Designing an antibody Fv against bacterial glycerol-3-phosphate dehydrogenase

The surface of interest on this bacterial glycerol-3-phosphate dehydrogenase is a patch of helices and loops, where charged and nonpolar side chains lie together. Every structure and binding outcome described here is computed, and none has been measured.

Target sequence: MHVARIEHLLGRYGSMTSELLAIIKADSTMAEPLPGADDYLRAEVVYATTHEGALHVNDVLTRSTRISIESWDRGVAAAPVVAELMAPILGWSKAEQDAEAKQYLARVEAERLSQEQPDDASADAVRLGLDNAPKAP

Starting Fv: VH: QVQLQQSGPRLVRPSQTLSLTCAISGDGDSVSSYAWNWIRQSPSRGLEWLGYTFYKSRWYNDYAVSVKSRITVNPDTSRNQFTLQLNSVTPEDTALYYCARALGELIILYWGQGTLVTVSS VL: QSALTQPASVSGSPGQSITISCTGTSSDSGRRNPVSWYQQHPDKAPKVLLYYGIPDDSGVSSRFSGSKSGNTASLTISGLQAEDQADYHCSSYAGPRKVVFGGGTKLTVL

In silico complex, binder last:
């Protein structure tokens, strides 16, 4: 483990960094970043599930990490991998794993649509072809 | 249902620039909500991802190493489309070119119809 | 960089199950990342069957399933039908912001 990576874990987890290092020592692939979220390791998903009470993919991506806010795709690329990492810990079947990832992806889609239509009047105007639906920067 | 309609020349001479357009219709979502990809296919190389553009506060690009020095992918939100430009083409750039919309960074779900581009003199 | 390796061709008879493999190196898509699968009929664009191990809900038959063991992902087609004759491609994440595709597998239904 590179010294700079250990310093990032200390800043994020403080005294609990030893638990993340133990996860990585047990499986070195847990030191690898999540897809689309280069600042977050696979180990952090395991830690969120075993130590922070994450029960759903959404808990990991919106609360235990800040991936939903920090990544351009709001964690969409990471979600299937997060589900895969959580599944053996929580005893999910493949169907439950898939449903968790799909539910998160649906949440992201719903948020994207609401941000493009700031209110119902603007949504109606866009649907009818009226030129009065400003975009927020 | 999203529709991706491709257009552009089918014959390009060596050393020139290959330019293709992908027009987006059919589902009302903003162009800035997704990643927009170009992929090509040839008998010798199979499917080859070329690159994409995506929006986060501004437009960003990522490109395959093999074409990074020659490729540009541009969004055109006013026309609800995006384009590929590949400079300094050679006969090895002859391929069937696809545009594609990704759900998330690398989950490619919707493909255009394909445009066969031949590079020859 | 590293490629995903698929058999060039596989064949089967109607009603049989067949499996198409997709093998990456330990440093690439075969490490920890799930694999997506695409079906491509002649003169058509690829169509997603499974994305990162998740079935696409839009008309994909339950006869298509994916699994992964180590560096090898597998697409299994049960109850093989004539319409399944096509090219099949795998893809995966090959490092930050990079997609790789396998070389493709031609499935022949005898």
């Amino acid at each position: 483990m590179h010294v700079a990576r250990i310093e990032h874990l200390l800043g994020r987890y403080g005294s609990m960094t030893s638990e993340l290092l133990a996860i990585i020592k047990a499986d070195s692939t847990m030191a690898e970043p999540l897809p689309g979220a280069d600042d977050y390791l696979r180990a952090e998903v395991v830690y969120a599930t075993t130590h922070e009470g994450a029960l759903h993919v959404n808990d990991v991506l919106t609360r235990s990490t800040r991936i939903s806010i920090e990544s351009w795709d709001r964690g969409v690329a990471a979600a299937p991998v997060v589900a895969e990492l959580m599944a053996p810990i929580l005893g999910w079947s493949k169907a439950e794993q898939d449903a968790e990832a799909k539910q998160y992806l649906a949440r992201v889609e719903a948020e994207r649509l609401s941000q493009e239509q700031p209110d119902d009047a603007s949504a109606d105007a866009v649907r009818l072809g009226l030129d009065n639906a400003p975009k927020a920067p | 249902q999203v529709q991706l309609q491709q257009s552009g020349p089918r014959l390009v001479r060596p050393s020139q620039t290959l330019s293709l357009t992908c027009a987006i219709s059919g589902d009302g979502d903003s162009v800035s909500s997704y990643a927009w990809n170009w992929i090509r296919q040839s008998p010798s190389r199979g499917l080859e991802w070329l690159g994409y553009t995506f929006y986060k506060s501004r437009w960003y690009n990522d490109y395959a190493v093999s074409v990074k020095s020659r490729i540009t992918v541009n969004p055109d939100t006013s026309r609800n489309q995006f384009t590929l430009q590949l400079n300094s083409v050679t006969p090895e750039d002859t391929a069937l070119y696809y545009c594609a919309r990704a759900l998330g960074e690398l989950i490619i779900l919707y493909w255009g119809q394909g445009t066969l581009v031949t590079v020859s003199s | 960089q590293s490629a995903l390796t698929q058999p060039a061709s596989v064949s089967g008879s109607p009603g049989q199950s067949i499996t198409i493999s997709c093998t990456g190196t330990s440093s690439d898509s075969g490490r920890r990342n799930p694999v997506s699968w695409y079906q491509q009929h002649p003169d058509k664009a690829p169509k997603v069957l499974l994305y990162y191990g998740i079935p696409d809900d839009s008309g994909v038959s339950s006869r298509f399933s994916g699994s992964k063991s180590g560096n090898t992902a597998s697409l299994t087609i049960s109850g093989l039908q004539a319409e399944d004759q096509a090219d099949y491609h795998c893809s995966s994440y090959a490092g930050p912001r990079k997609v790789v595709f396998g070389g493709g597998t031609k499935l022949t239904v005898l």

Binder residues carry H: for the heavy chain or L: for the light chain, and target residues have no prefix. Numbering is sequential along each chain rather than by an antibody scheme.

1. The starting Fv has no reliable pose, so its contacts are unknown. What follows from reversing a charge in CDR-H3, E to R at position H:105? Predicted binding is reduced. The pose stays uncertain, and the start remains the current lead.

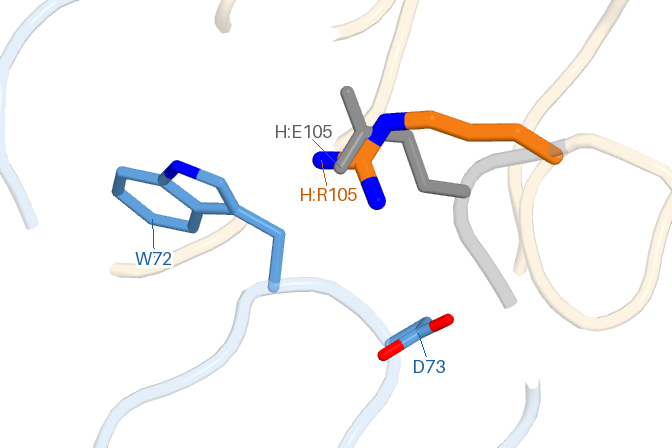
E to R at H:105 near W72 and D73, with the old side chain gray, the new one orange and target residues blue. Each close-up shows one of several predicted models, with close polar atoms joined by dashes; the text goes by what most predictions agree on, which may be fewer bonds.

2. What about adding an acid to CDR-L1, S to D at position L:29? This design scores below the start. It has no dependable contacts to explain why.

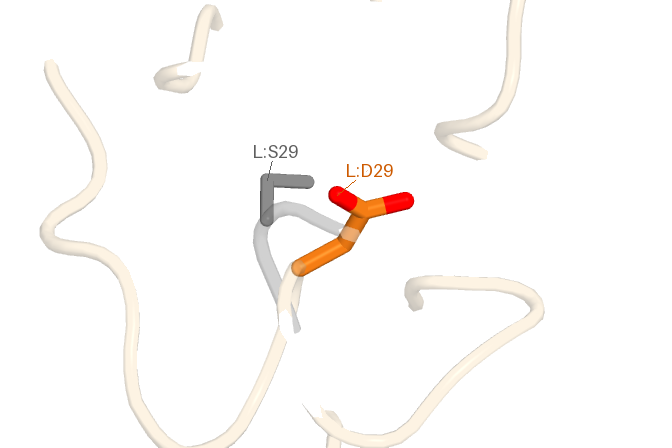
S to D at L:29, with no target residue near enough to show.

3. How does the start respond to S to D at position H:33, F to Y at H:54, R to Y at L:32 and G to S at L:95? The set is predicted to weaken binding. The pose is unresolved, and no single replacement can be blamed.

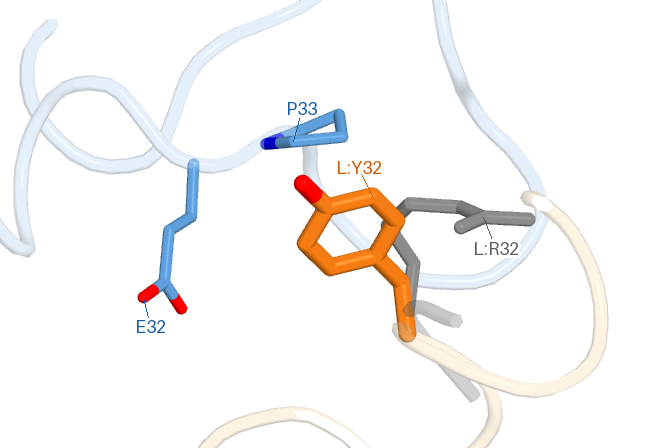
R to Y at L:32, beside E32 and P33.

4. What comes of K to L at position H:56, R to E at L:32, I to K at L:54 and P to H at L:96? This reshuffling of charge is expected to reduce affinity and is dropped. Again, no trustworthy interface offers a reason.

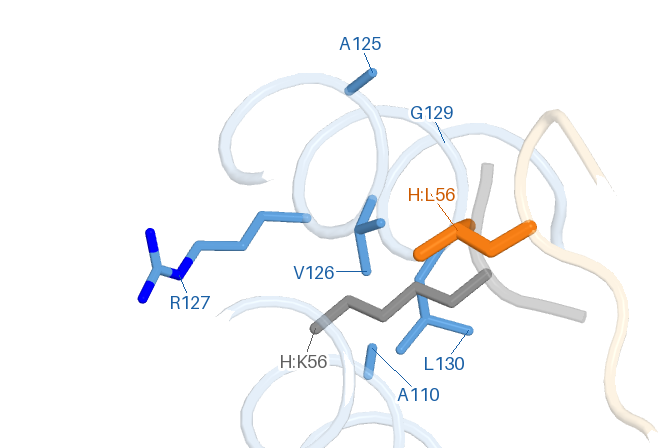
K to L at H:56, with target residues including V126, R127 and L130.

5. How does P to Y at position L:96, in CDR-L3, fare alone? It scores below the start, which keeps the lead. Both designs that remove this proline lose ground, so it may help shape the loop, but neither has a pose firm enough to tell.

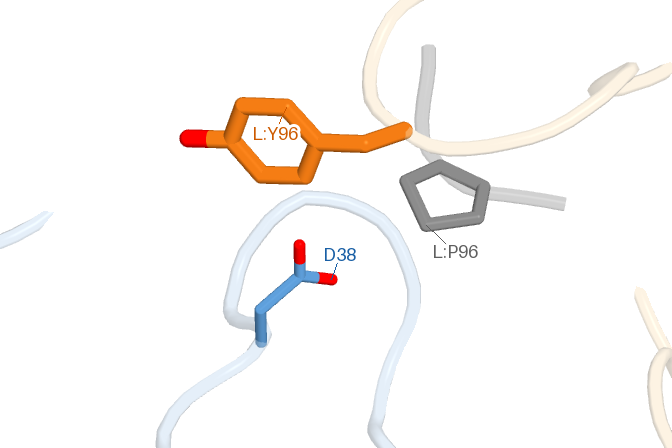
P to Y at L:96, near D38.

6. What does one extra methyl group do, with S to T at position H:32 in CDR-H1? Predicted binding is improved, and this design becomes the current lead. The Fv now has a defined pose, yet H:T32 makes no consistent target contact. Its branched side chain may steady the loop, though the contacts do not explain the gain.

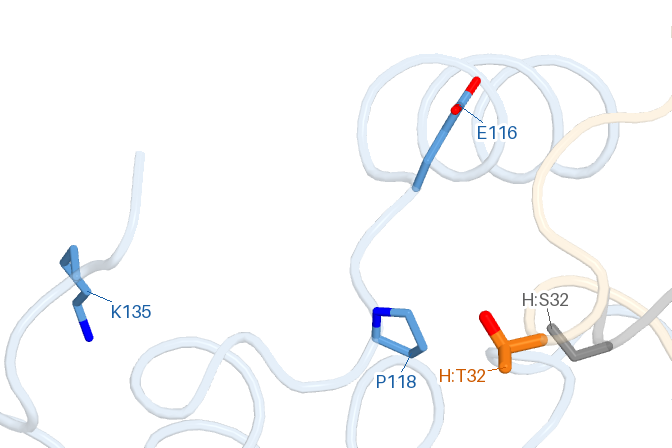
S to T at H:32, with E116, P118 and K135.

7. In the current lead, H:S57 has no lasting contact, H:G104 grazes W72, D73 and V76, and L:Y93 hydrogen-bonds to D38. L:R32 lies against T29 and forms a salt bridge with E32. What happens with S to T at position H:57, G to Y at H:104, R to K at L:32 and Y to M at L:93? Predicted binding is essentially unchanged, and the set is not kept. In a shifted pose, H:Y104 rests on V76, L105 and E109, L:K32 keeps the salt bridge, and H:T57 stays unengaged. L:M93 loses the hydrogen bond, and H:K56 nears the similarly charged R74. Gains and losses may cancel.

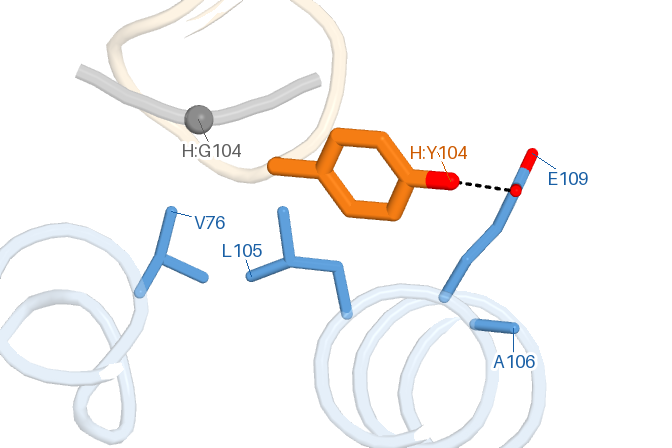
G to Y at H:104, among V76, L105, A106 and E109.

8. H:D29 sits near another acid, E116, while H:F54 leans on W72 and L:G95 has no regular partner. H:E105 touches W72 and makes hydrogen bonds to the G36 backbone and, through its own backbone, to D73. What is the effect of D to H at position H:29, F to W at H:54, E to Y at H:105 and G to S at L:95? Together they are predicted to strengthen binding greatly, and all four enter the current lead. H:H29 packs against L113, H:W54 stays on W72, and L:S95 brushes D38. H:Y105 contacts W72, D73 and R112, hydrogen-bonding to the last, while H:Y52 and H:L106 also meet W72. Removing two acids from an acidic neighborhood and surrounding W72 with rings probably helps, but the credit cannot be divided.

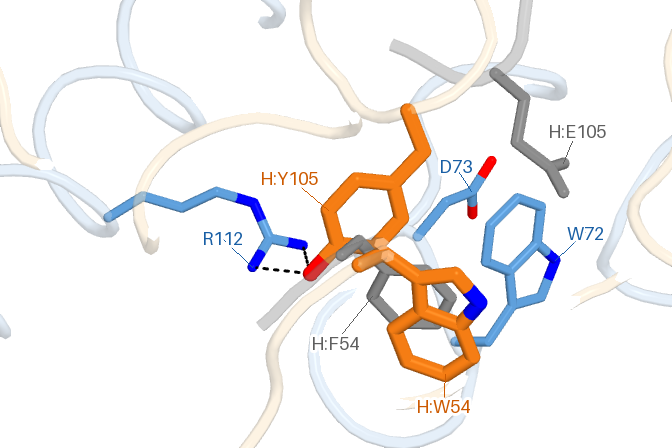
E to Y at H:105 and F to W at H:54, with W72, D73 and R112.

9. L:N33 in CDR-L1 only skims P35. Does N to P at position L:33 matter? Predicted binding is sharply reduced, and the asparagine stays. The Fv no longer settles into a clear pose, perhaps because a second proline next to L:P34 distorts the loop.

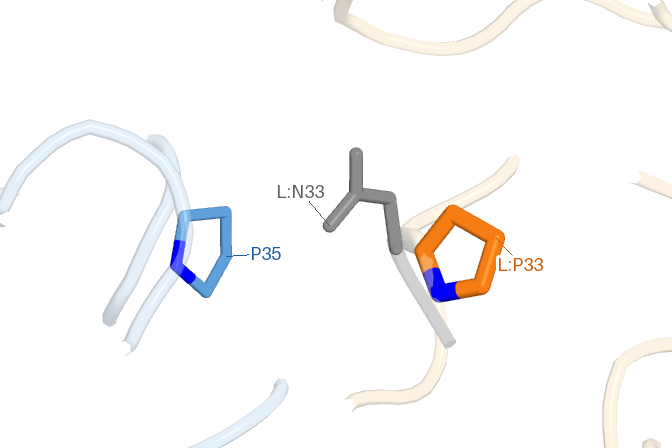
N to P at L:33, beside P35.

10. H:H29 in CDR-H1 lies against L113. How does H to Q at position H:29 compare? It scores far below the current lead. Glutamine hardly reaches L113, which suggests that avoiding a negative charge here is not enough and that the flat histidine ring supplies useful packing.

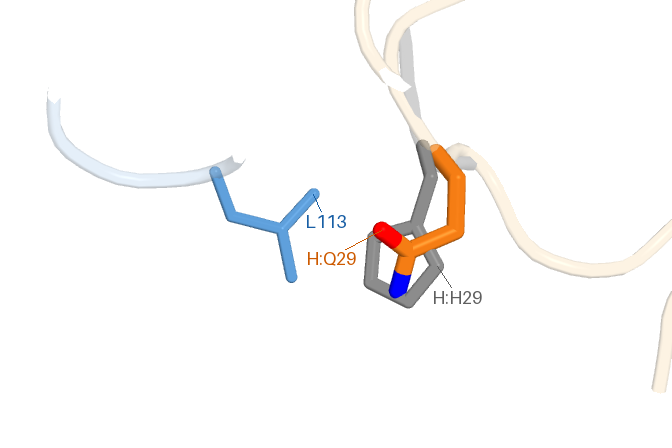
H to Q at H:29, next to L113.

11. L:D57 in CDR-L2 forms a salt bridge with K102. What results from lengthening it, D to E at position L:57? The replacement is expected to enhance affinity greatly and joins the current lead. L:E57 itself holds no stable contact, but the pose moves. H:Y34 now packs against R112, H:A35 meets W72, and H:Y52 hydrogen-bonds to W72, while H:Y105 leaves R112 and H:L103 leaves E109. The benefit plausibly comes from this reseating, though the contacts do not show what drives it.

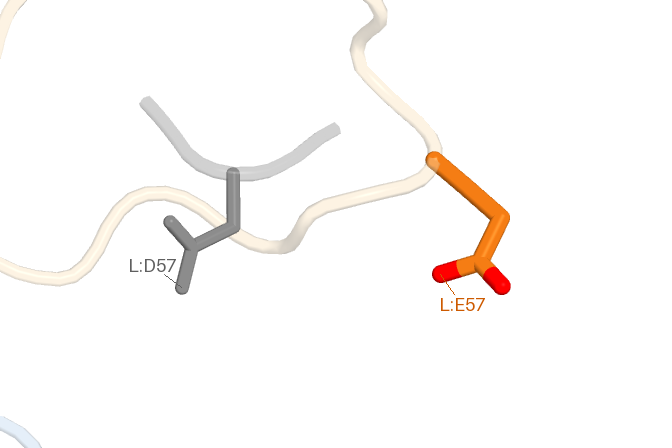
D to E at L:57, with no target residue near enough to show.

12. H:S33 and H:Y34 both press on R112, with hydrogen bonds from the H:S33 backbone to R112 and from H:Y34 to E109. L:Y52 rests on P80, and L:Y93 lies along P35, G36 and D38, hydrogen-bonding to D38. Where do S to Q at position H:33, Y to Q at H:34, Y to W at L:52 and Y to F at L:93 leave the design? They are predicted to weaken binding severely and are discarded. No reliable pose remains. Lost tyrosine hydrogen bonds or crowding by larger side chains could be responsible, but no replacement is isolated.

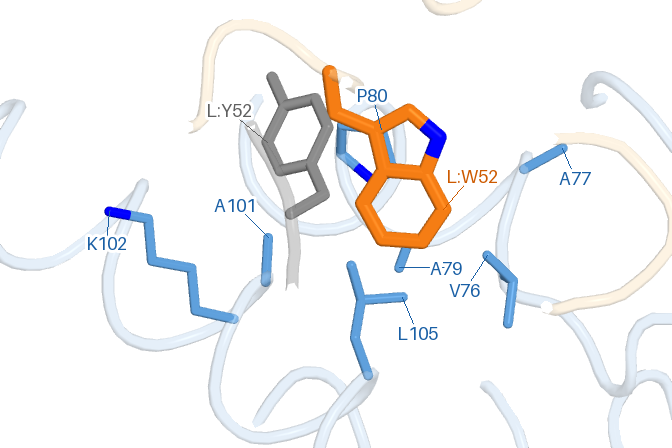
Y to W at L:52, with target residues including A77, P80 and K102.

13. L:R32 still touches T29 and E32, pairing its charge with the latter. What does R to F at position L:32 do? Predicted binding stays about level, and arginine is retained. Phenylalanine covers the same two residues without the salt bridge, so packing may matter more here than charge.

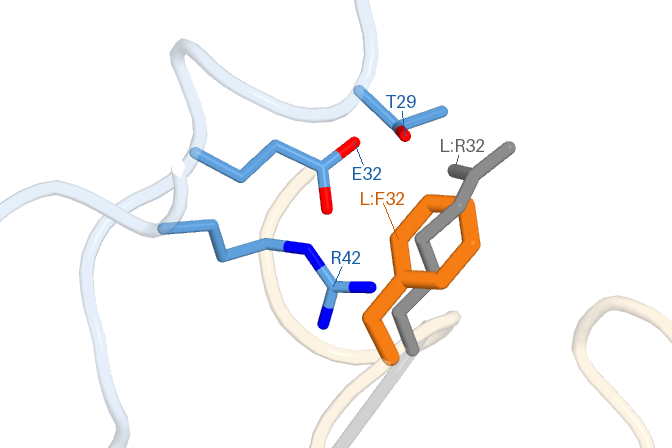
R to F at L:32, with T29, E32 and R42.

14. H:A35 in CDR-H1 sits against W72. What if its methyl group goes, with A to G at position H:35? The design scores about even with the current lead, which stands. Glycine makes only glancing contact, so the methyl probably adds little where larger residues already surround W72.

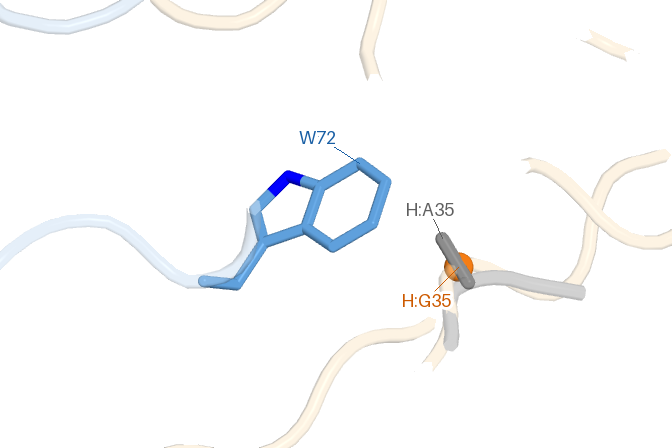
A to G at H:35, beside W72.

The best overall is design 11, whose predicted binding is far above the start and whose interface is confidently modelled. It carries H:H29, H:T32, H:W54, H:Y105, L:E57 and L:S95.

Final Fv: VH: QVQLQQSGPRLVRPSQTLSLTCAISGDGHSVTSYAWNWIRQSPSRGLEWLGYTWYKSRWYNDYAVSVKSRITVNPDTSRNQFTLQLNSVTPEDTALYYCARALGYLIILYWGQGTLVTVSS VL: QSALTQPASVSGSPGQSITISCTGTSSDSGRRNPVSWYQQHPDKAPKVLLYYGIPDESGVSSRFSGSKSGNTASLTISGLQAEDQADYHCSSYASPRKVVFGGGTKLTVL

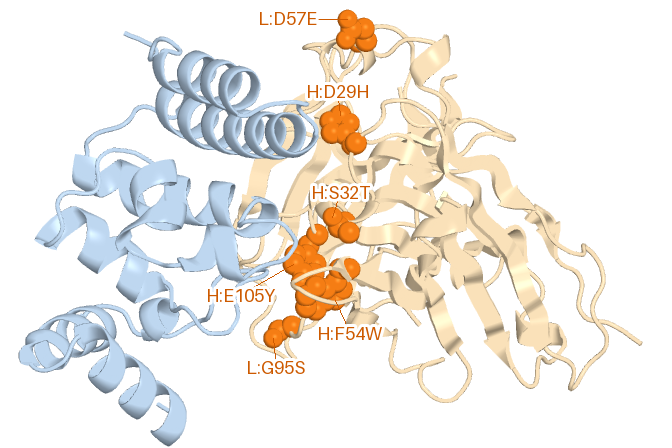
The final complex, with the target pale blue, the binder pale orange and side chains that differ from the start as orange spheres.

The predictions favor a binder that surrounds W72 with aromatic side chains at H:52, H:54 and H:105, with H:Y105 also reaching G36, D73 and A77. Along the helix bearing E109, R112, L113 and E116, they favor histidine at H:29, and the best design keeps a small H:S33 and a hydrogen-bonding H:Y34. Its light chain offers hydroxyl groups to D38 from L:Y93 and L:S95, and covers P80 with the rings of L:P34 and L:Y52. Several of these residues are tested only in groups, and H:Y52 and L:P34 are never varied.

Threonine at H:32 and glutamate at L:57 are favored despite having no steady contact, while L:32 tolerates phenylalanine and H:35 tolerates glycine. The predictions argue against proline at L:33, glutamine at H:29 and the combined replacements of design 12, and more tentatively against acids facing E116 or D73.